# Fitting a nanobody to a DUF1905 protein, swap by swap

Tryptophan W54 sits in a loop of our target, a DUF1905 domain-containing protein from the Telluria group. Nearby strands supply more aromatic rings, including Y23, W30, F32 and F73, with polar S56 and S71 alongside.

Target sequence: MPKAAITPITIGPFEFSAPLWCYTAEKASWYFVSLPVDTADDIRACTDGARRGWGSIPVSATIGSSVWSTSLFPHKESSTYLLPIKAEIRKKQALEIDKIAQVVLSIKIA

Starting nanobody: EVQLVESGGGLVQAGGSLRLSCVASGITSSSLAMAWYRQPPGNERDWVATILLDRIYYADSVKGRFTVSRDNAKNTLYLQMNSLEPEDTATYYCWDEGADIWGQGTLVTVSS

Modelled complex:
């Protein structure tokens, strides 16, 4: 069971800007921002990260007025994390592919 | 709402094989990241394997013995477990990490 709901300990905030991009497979599309490598390094340094399953990190993400829970997913090819941006958030904040999103993250520590 | 249902667990002798299935029902589509975890009796859940998009990651303890695959048309995640050992005994859970939804689990017992 994920532990995020039990312990309200957080680390952050971490702020960054990054463009929205899309990965499309035949039956689905997913939308992400990639963390700048400096931000990813800072987060890894703060999170004991090698000890959380396969390396994902639960976060609270904020873009504009929208706040939601998700995970950072490690992406070895870019040496950083991917932050998925669900459709509800993209609609509310009018996010568009290749446009810069301003993101604030808080890391949830179990 | 999405539900995950695992199946395929059972009793197997050491050295044997089992294939677990996790079927997503009630909705959409491919999940971004899905994982298998296992909970040995009396212990915490341990990560087993994850599929993120096209990439599959394994815990060191199962690498080479377990294989994950996914059939997106059926919304099903599979775990093929070979060369099973008694320490693989656990309830196996699938997890849709994007939706933060767990299945009910399926018990695997590996006898000596």

Every structure here is a computer model, and every change in binding is a prediction, with nothing measured. Numbering runs sequentially along each chain, without an antibody scheme. Swaps are always in the nanobody, whose binding loops are CDR1, CDR2 and CDR3. A script picks them, and each candidate is built on and compared with the working design, the best so far.

## S30G + D54S + E97D

Problem: Binder S30 grazes target A28 and W30, D54 hydrogen-bonds to target Y23, and E97 bonds to target W54, S56 and S71 while touching F73. What happens when all three shorten?

Solution: The candidate ranks lower. It has no reliable modelled pose, and the loss cannot be assigned to one swap.

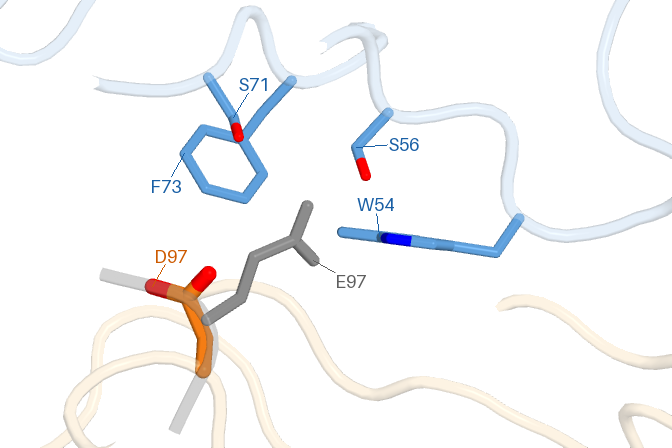
E97D beside target W54, S56, S71 and F73, with the old side chain gray, the new one orange and target residues blue. The close-ups each come from a single predicted structure, whose polar contacts are dashed; some don't hold up in repeat predictions, and the text doesn't count them.

## L32I + L52H + D54E + D100Y

Problem: Binder L32 nestles against target W30, F32, F73 and P84, and L52 against target W54 and F73. D54 bonds to target Y23, while D100 has no steady partner. How does replacing all four fare?

Solution: Predicted affinity is far lower, and the pose is uncertain. Disturbing two leucines that lie on aromatic rings is a plausible cause, though none is isolated.

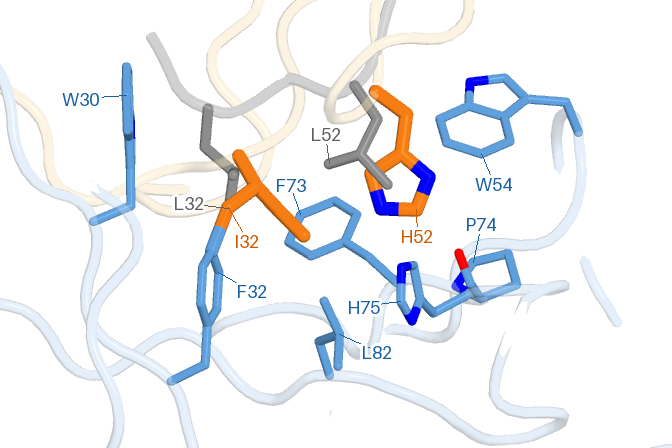
L32I and L52H among target W30, F32, W54 and F73.

## Y57M

Problem: Binder Y57, in CDR2, rests on target W54. Can methionine do the same job?

Solution: It is inferior by the score, with no dependable pose. A flat ring may suit the tryptophan better than a flexible chain does.

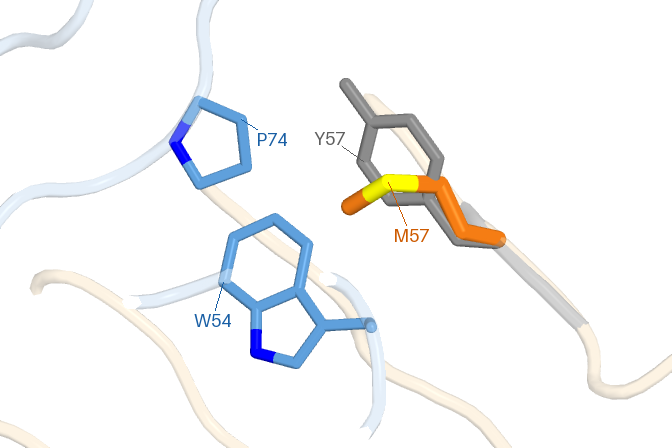
Y57M, overlaid on the earlier pose, near target W54 and P74.

## D54F

Problem: Binder D54, in CDR2, hydrogen-bonds to target Y23. What does an aromatic ring do here?

Solution: The result is a predicted loss, without a trustworthy pose. Phenylalanine cannot accept that hydrogen bond, which may matter even in such aromatic surroundings.

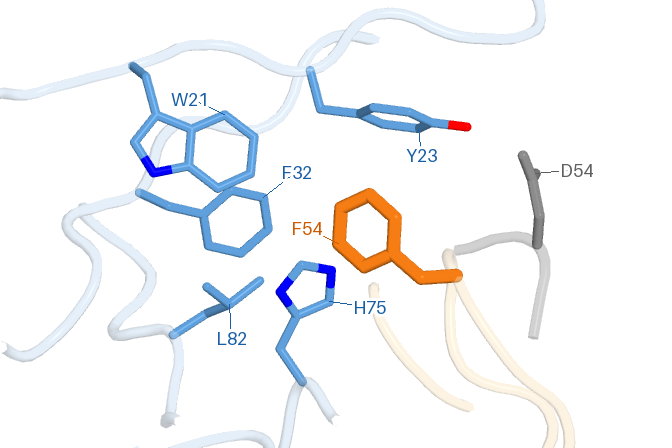
D54F near target W21, Y23 and F32.

## L32N + D54V + E97N

Problem: Binder L32 fills the target's W30/F32/F73 cluster, D54 bonds to target Y23, and E97 to target W54, S56 and S71. How do two amides and a valine compare?

Solution: They rank far lower, and the model finds no convincing placement. Removing hydrophobic packing and two carboxylates together offers several possible explanations.

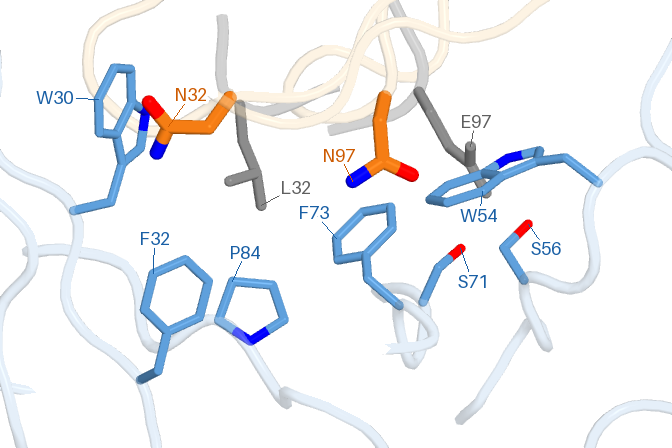
E97N and L32N, overlaid on the earlier pose, near target W30, F32, W54 and F73.

## L52F

Problem: Binder L52, in CDR2, touches target W54 and F73. What changes with phenylalanine?

Solution: Predicted affinity is far higher, and this becomes the working design. F52 keeps both contacts and reaches target L82, although binder E97 loses its bond to target S71. The larger ring probably fills hydrophobic space that leucine leaves open.

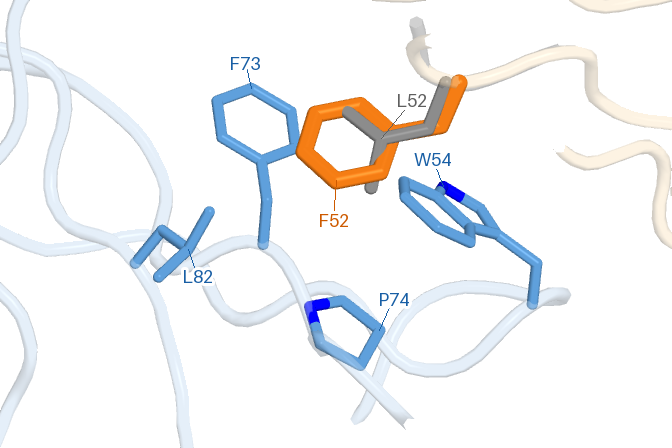
L52F with target W54, F73, P74 and L82.

## S30N + L32T + T50R + L53S

Problem: Binder S30 touches target W30, L32 the aromatic cluster, T50 target W54, and L53 target Y23 and W30. What follows from a more polar set?

Solution: A large predicted loss follows, with no secure pose. Giving up two leucines and adding a bulky charge probably suits these rings poorly.

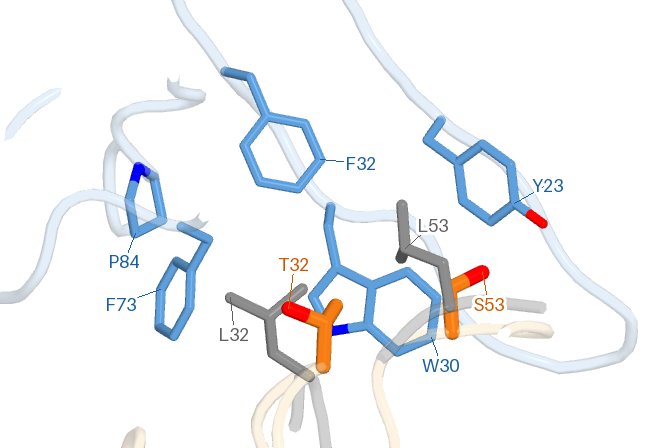
L32T and L53S, overlaid on the earlier pose, near target Y23, W30, F32 and F73.

## S30A

Problem: Binder S30, in CDR1, lies against target W30. Does its hydroxyl matter?

Solution: The candidate ranks about level, so the working design stays. A30 still touches target W30 and makes a backbone hydrogen bond with it, suggesting the hydroxyl is dispensable.

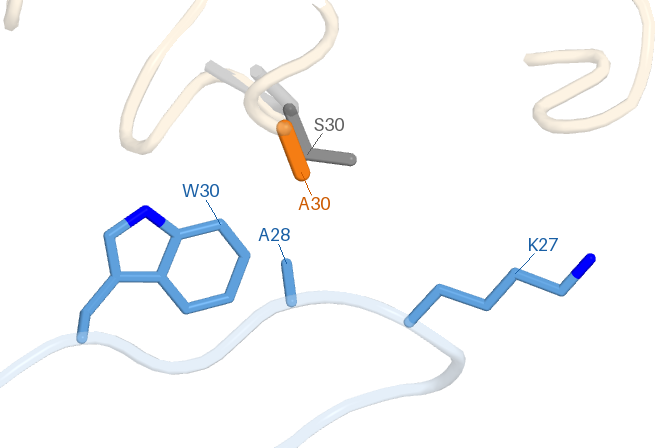
S30A beside target K27, A28 and W30.

## T50M

Problem: Binder T50, in CDR2, sits against target W54. What does a longer side chain do?

Solution: Predicted affinity is lower. The pose shifts, and M50 meets target G55, F73 and P74 instead. Binder Y57 moves onto target P74, and both it and F52 leave target W54. The new contacts apparently fail to repay that departure.

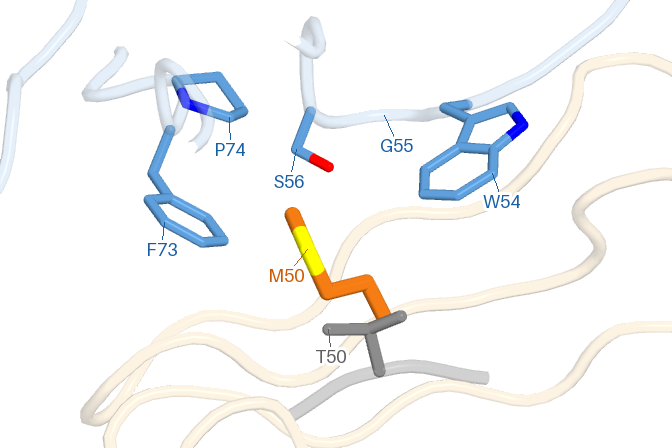
T50M with target W54, G55, F73 and P74.

## L32T + T50V + R55S + Y57H

Problem: Binder L32 occupies the aromatic cluster, T50 and Y57 touch target W54, and R55 forms a salt bridge with target E77. How does this set of four perform?

Solution: It is inferior by the score. In a shifted pose, V50 still touches target W54, but T32 keeps only target F32 and F73, and S55 and H57 have no steady partners. The thinner interface probably explains the loss.

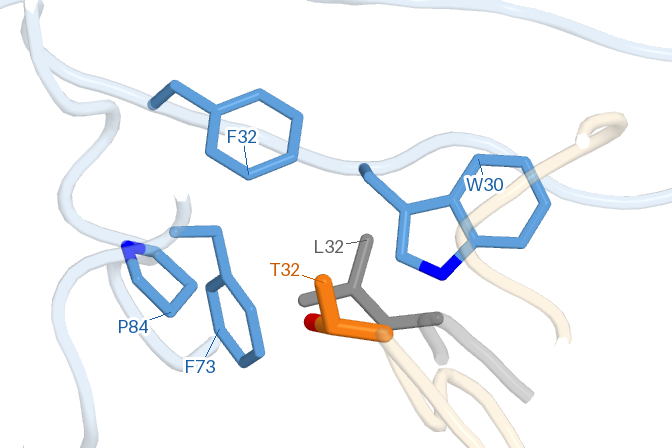
L32T among target W30, F32, F73 and P84.

## G98L

Problem: Binder G98, in CDR3, makes no steady target contact. What does adding a leucine side chain do?

Solution: It brings a predicted gain and joins the working design. L98 lies against target F73, probably burying more of that ring while the existing contacts remain.

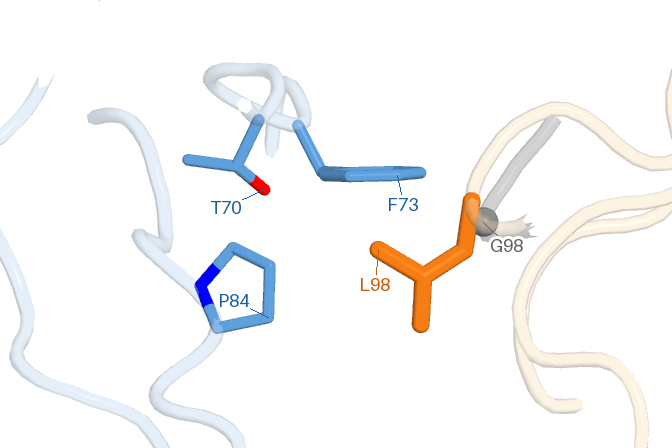
G98L near target T70, F73 and P84.

## D100K

Problem: Binder D100, also in CDR3, has no steady partner. Does reversing its charge matter?

Solution: The candidate ranks lower. K100 only brushes target P58, T70 and S71, while binder E97 loses a salt bridge to target R52 and a hydrogen bond to target W54. In this sequence, lysine may unsettle the neighboring polar contacts.

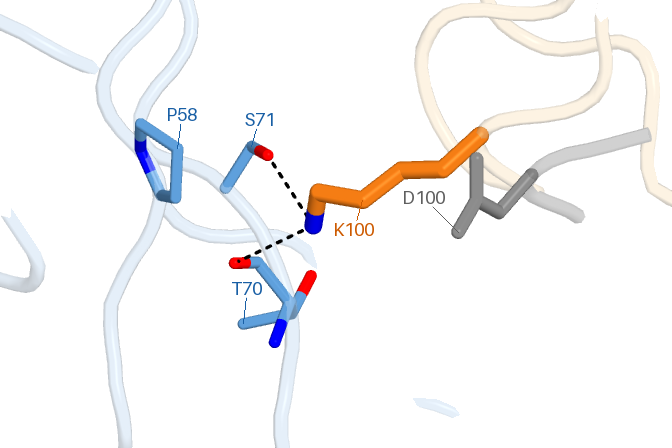
D100K near target P58, T70 and S71.

## S30I + T50S + F52E + L53K

Problem: Binder S30 touches target W30, T50 target W54, F52 target W54 and F73, and L53 target Y23. How does a set that introduces two charges fare?

Solution: It is far inferior by the score, and its pose is unresolved. Glutamate in place of the F52 ring is a likely contributor, since burying charge is costly.

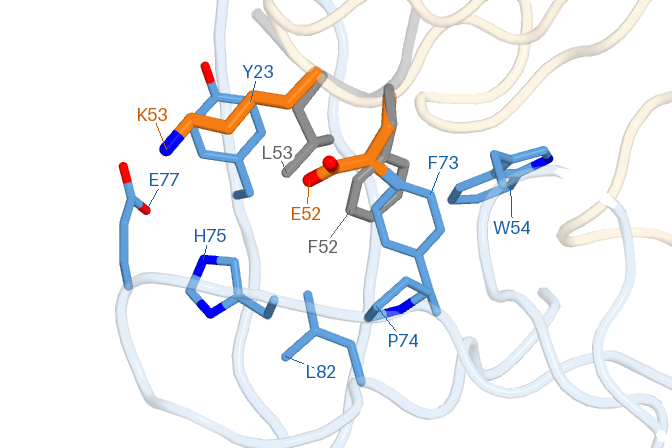
F52E and L53K near target Y23, W54, F73 and L82.

## L32K

Problem: Binder L32, in CDR1, contacts target W30, F32, F73 and P84. Can lysine's long chain stand in?

Solution: Predicted affinity is far lower. K32 retains only target W30, although binder F52 and L53 pick up target F32. The cluster seems to need a compact, uncharged occupant.

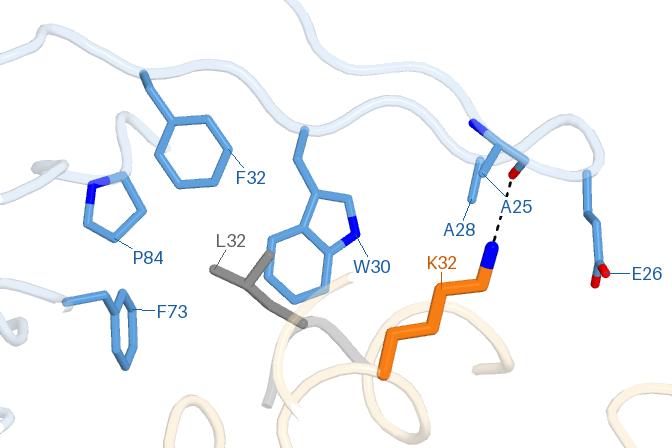
K32 from the L32K swap with target W30, F32, F73 and P84.

## S31L + R55E + E97D

Problem: Binder S31 grazes target W30, and R55 pairs with target E77. E97 pairs with target R52, bonds to W54, S56 and S71, and touches F73. What comes of changing all three?

Solution: The candidate is superior by the score and becomes the working design. L31 still only grazes target W30, and D97 keeps every partner except target S71. E55 lies against target H75 and K76 and bonds to the backbone of K76 and E77, despite the nearby like charge. Binder F52 adds target F32 and H75. These contacts may outweigh the lost salt bridge, but no swap earns individual credit.

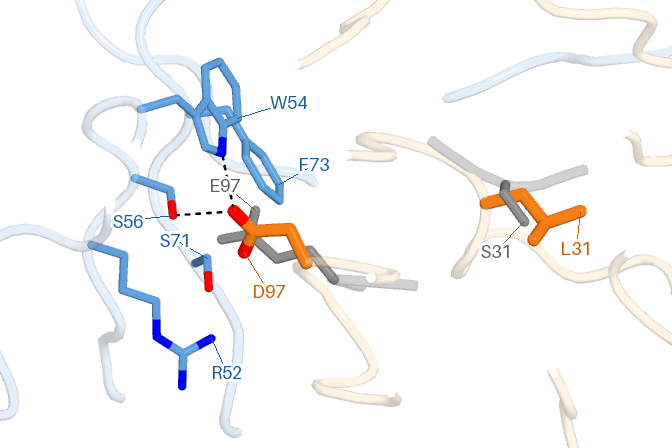
E97D and S31L, with target R52, W54, S56, S71 and F73.

## S29E + S30G + A99R + D100K

Problem: Binder S29 makes a backbone hydrogen bond with target W30, S30 and A99 have no steady contacts, and D100 now pairs with target R52. Where does this combination land?

Solution: It ranks higher, and all four swaps carry forward. E29 rests on target W30, which G30 and R99 skim, and K100 bonds to target S71. Binder D71 ends up near the like-charged target E26. The contacts do not clearly explain the gain. D100K alone was a predicted loss, so context seems to matter.

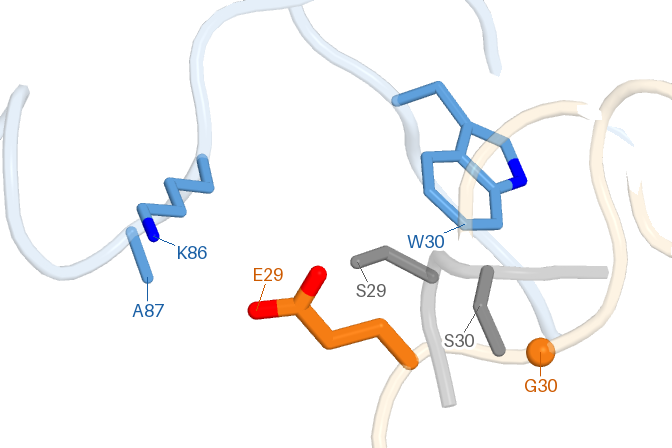
S29E and S30G near target W30, K86 and A87.

## M34I + I56T + K100E

Problem: Binder M34 and I56 lack steady contacts, while K100 bonds to target S71. What do two substitutions and a charge reversal achieve?

Solution: Predicted affinity is essentially unchanged, and the working design stands. I34 finds no partner, T56 makes a backbone hydrogen bond with target K76, and E100 forms a salt bridge with target R52. Position 100 may simply trade one polar partner for another.

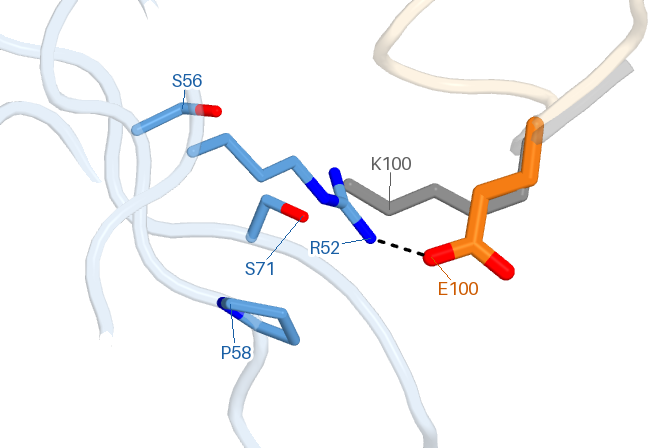
K100E with target R52, S56, P58 and S71.

## L32Y

Problem: Binder L32 touches target W30, F32 and F73. How does tyrosine fit among these rings?

Solution: The swap brings a large predicted loss. Y32 keeps target W30 and F32 but loses F73. Its rigid, hydroxyl-tipped ring probably fits the space less well than leucine does.

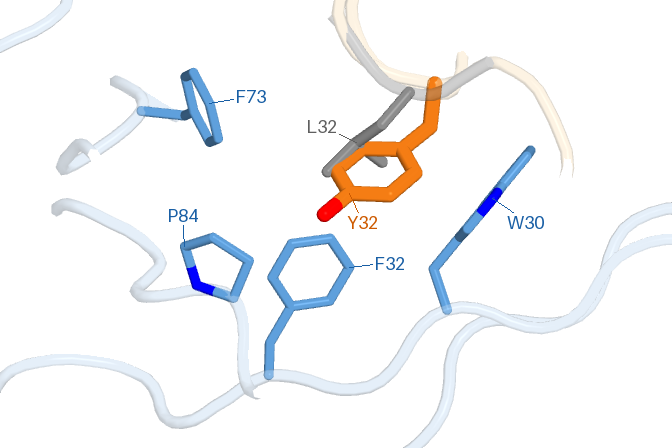
L32Y among target W30, F32, F73 and P84.

## T50I + D54N + D97Y

Problem: Binder T50 touches target W54, D54 bonds to target Y23, and D97 bonds to target W54 and S56 while touching F73. What happens with isoleucine at 50 and neither acid?

Solution: The candidate ranks lower. I50 stays on target W54, N54 merely skims target Y23 and E77, and Y97 touches target W54 and F73 without the hydrogen bonds. Binder W47 also leaves target G53 and W54. The missing bonds and packing may both contribute.

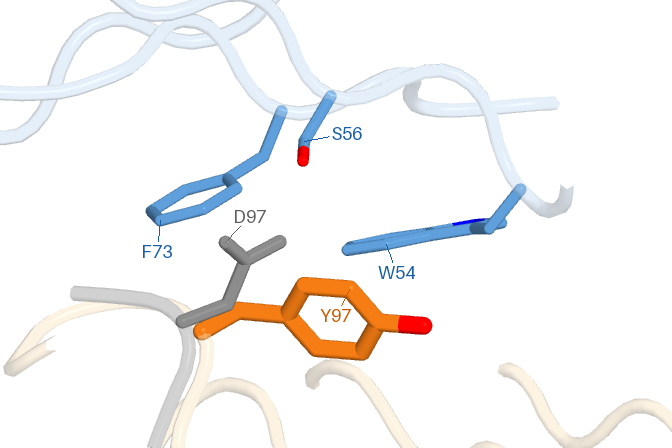
D97Y beside target W54, S56 and F73.

## What this target wants

The best design carries S29E + S30G + S31L + L52F + R55E + E97D + G98L + A99R + D100K. It ranks far higher than the start, and its interface is modelled with confidence.

Final nanobody: EVQLVESGGGLVQAGGSLRLSCVASGITEGLLAMAWYRQPPGNERDWVATIFLDEIYYADSVKGRFTVSRDNAKNTLYLQMNSLEPEDTATYYCWDDLRKIWGQGTLVTVSS

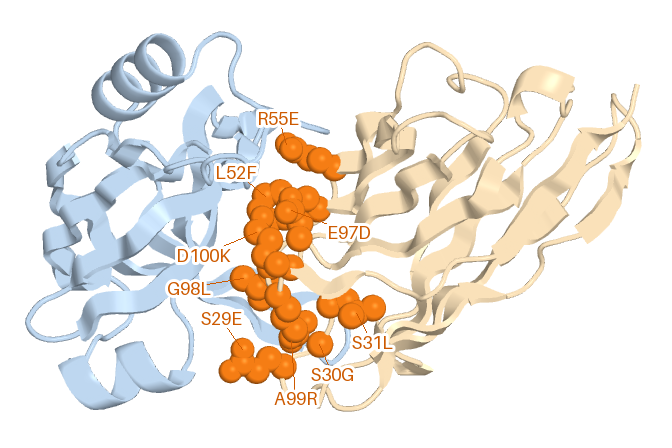
The final complex, with the target pale blue, the binder pale orange and side chains that differ from the start as orange spheres.

The predictions favor a hydrophobic center built around target F73. Binder F52 spans target F32, W54, F73 and L82, while L98 adds cover on target W30, F73 and P84. These two have the clearest support, since each brings a predicted gain on its own. Binder position 32 favors leucine, with both lysine and tyrosine ranking far lower.

Around target W54, the models favor keeping binder W47, a small threonine at 50 and an aromatic tyrosine at 57. They also favor aspartate at binder 54 for target Y23, and an acid at 97 for target W54 and S56, although 97 is never changed alone.

The edge appears more forgiving. Binder position 30 tolerates small residues, glutamate at 55 can engage the target backbone at K76 and E77, and the preferred charge at 100 seems to depend on the surrounding sequence. The predictions argue against putting charged or polar groups in the hydrophobic center, stripping away the acids' hydrogen bonds, or pulling the binder off target W54.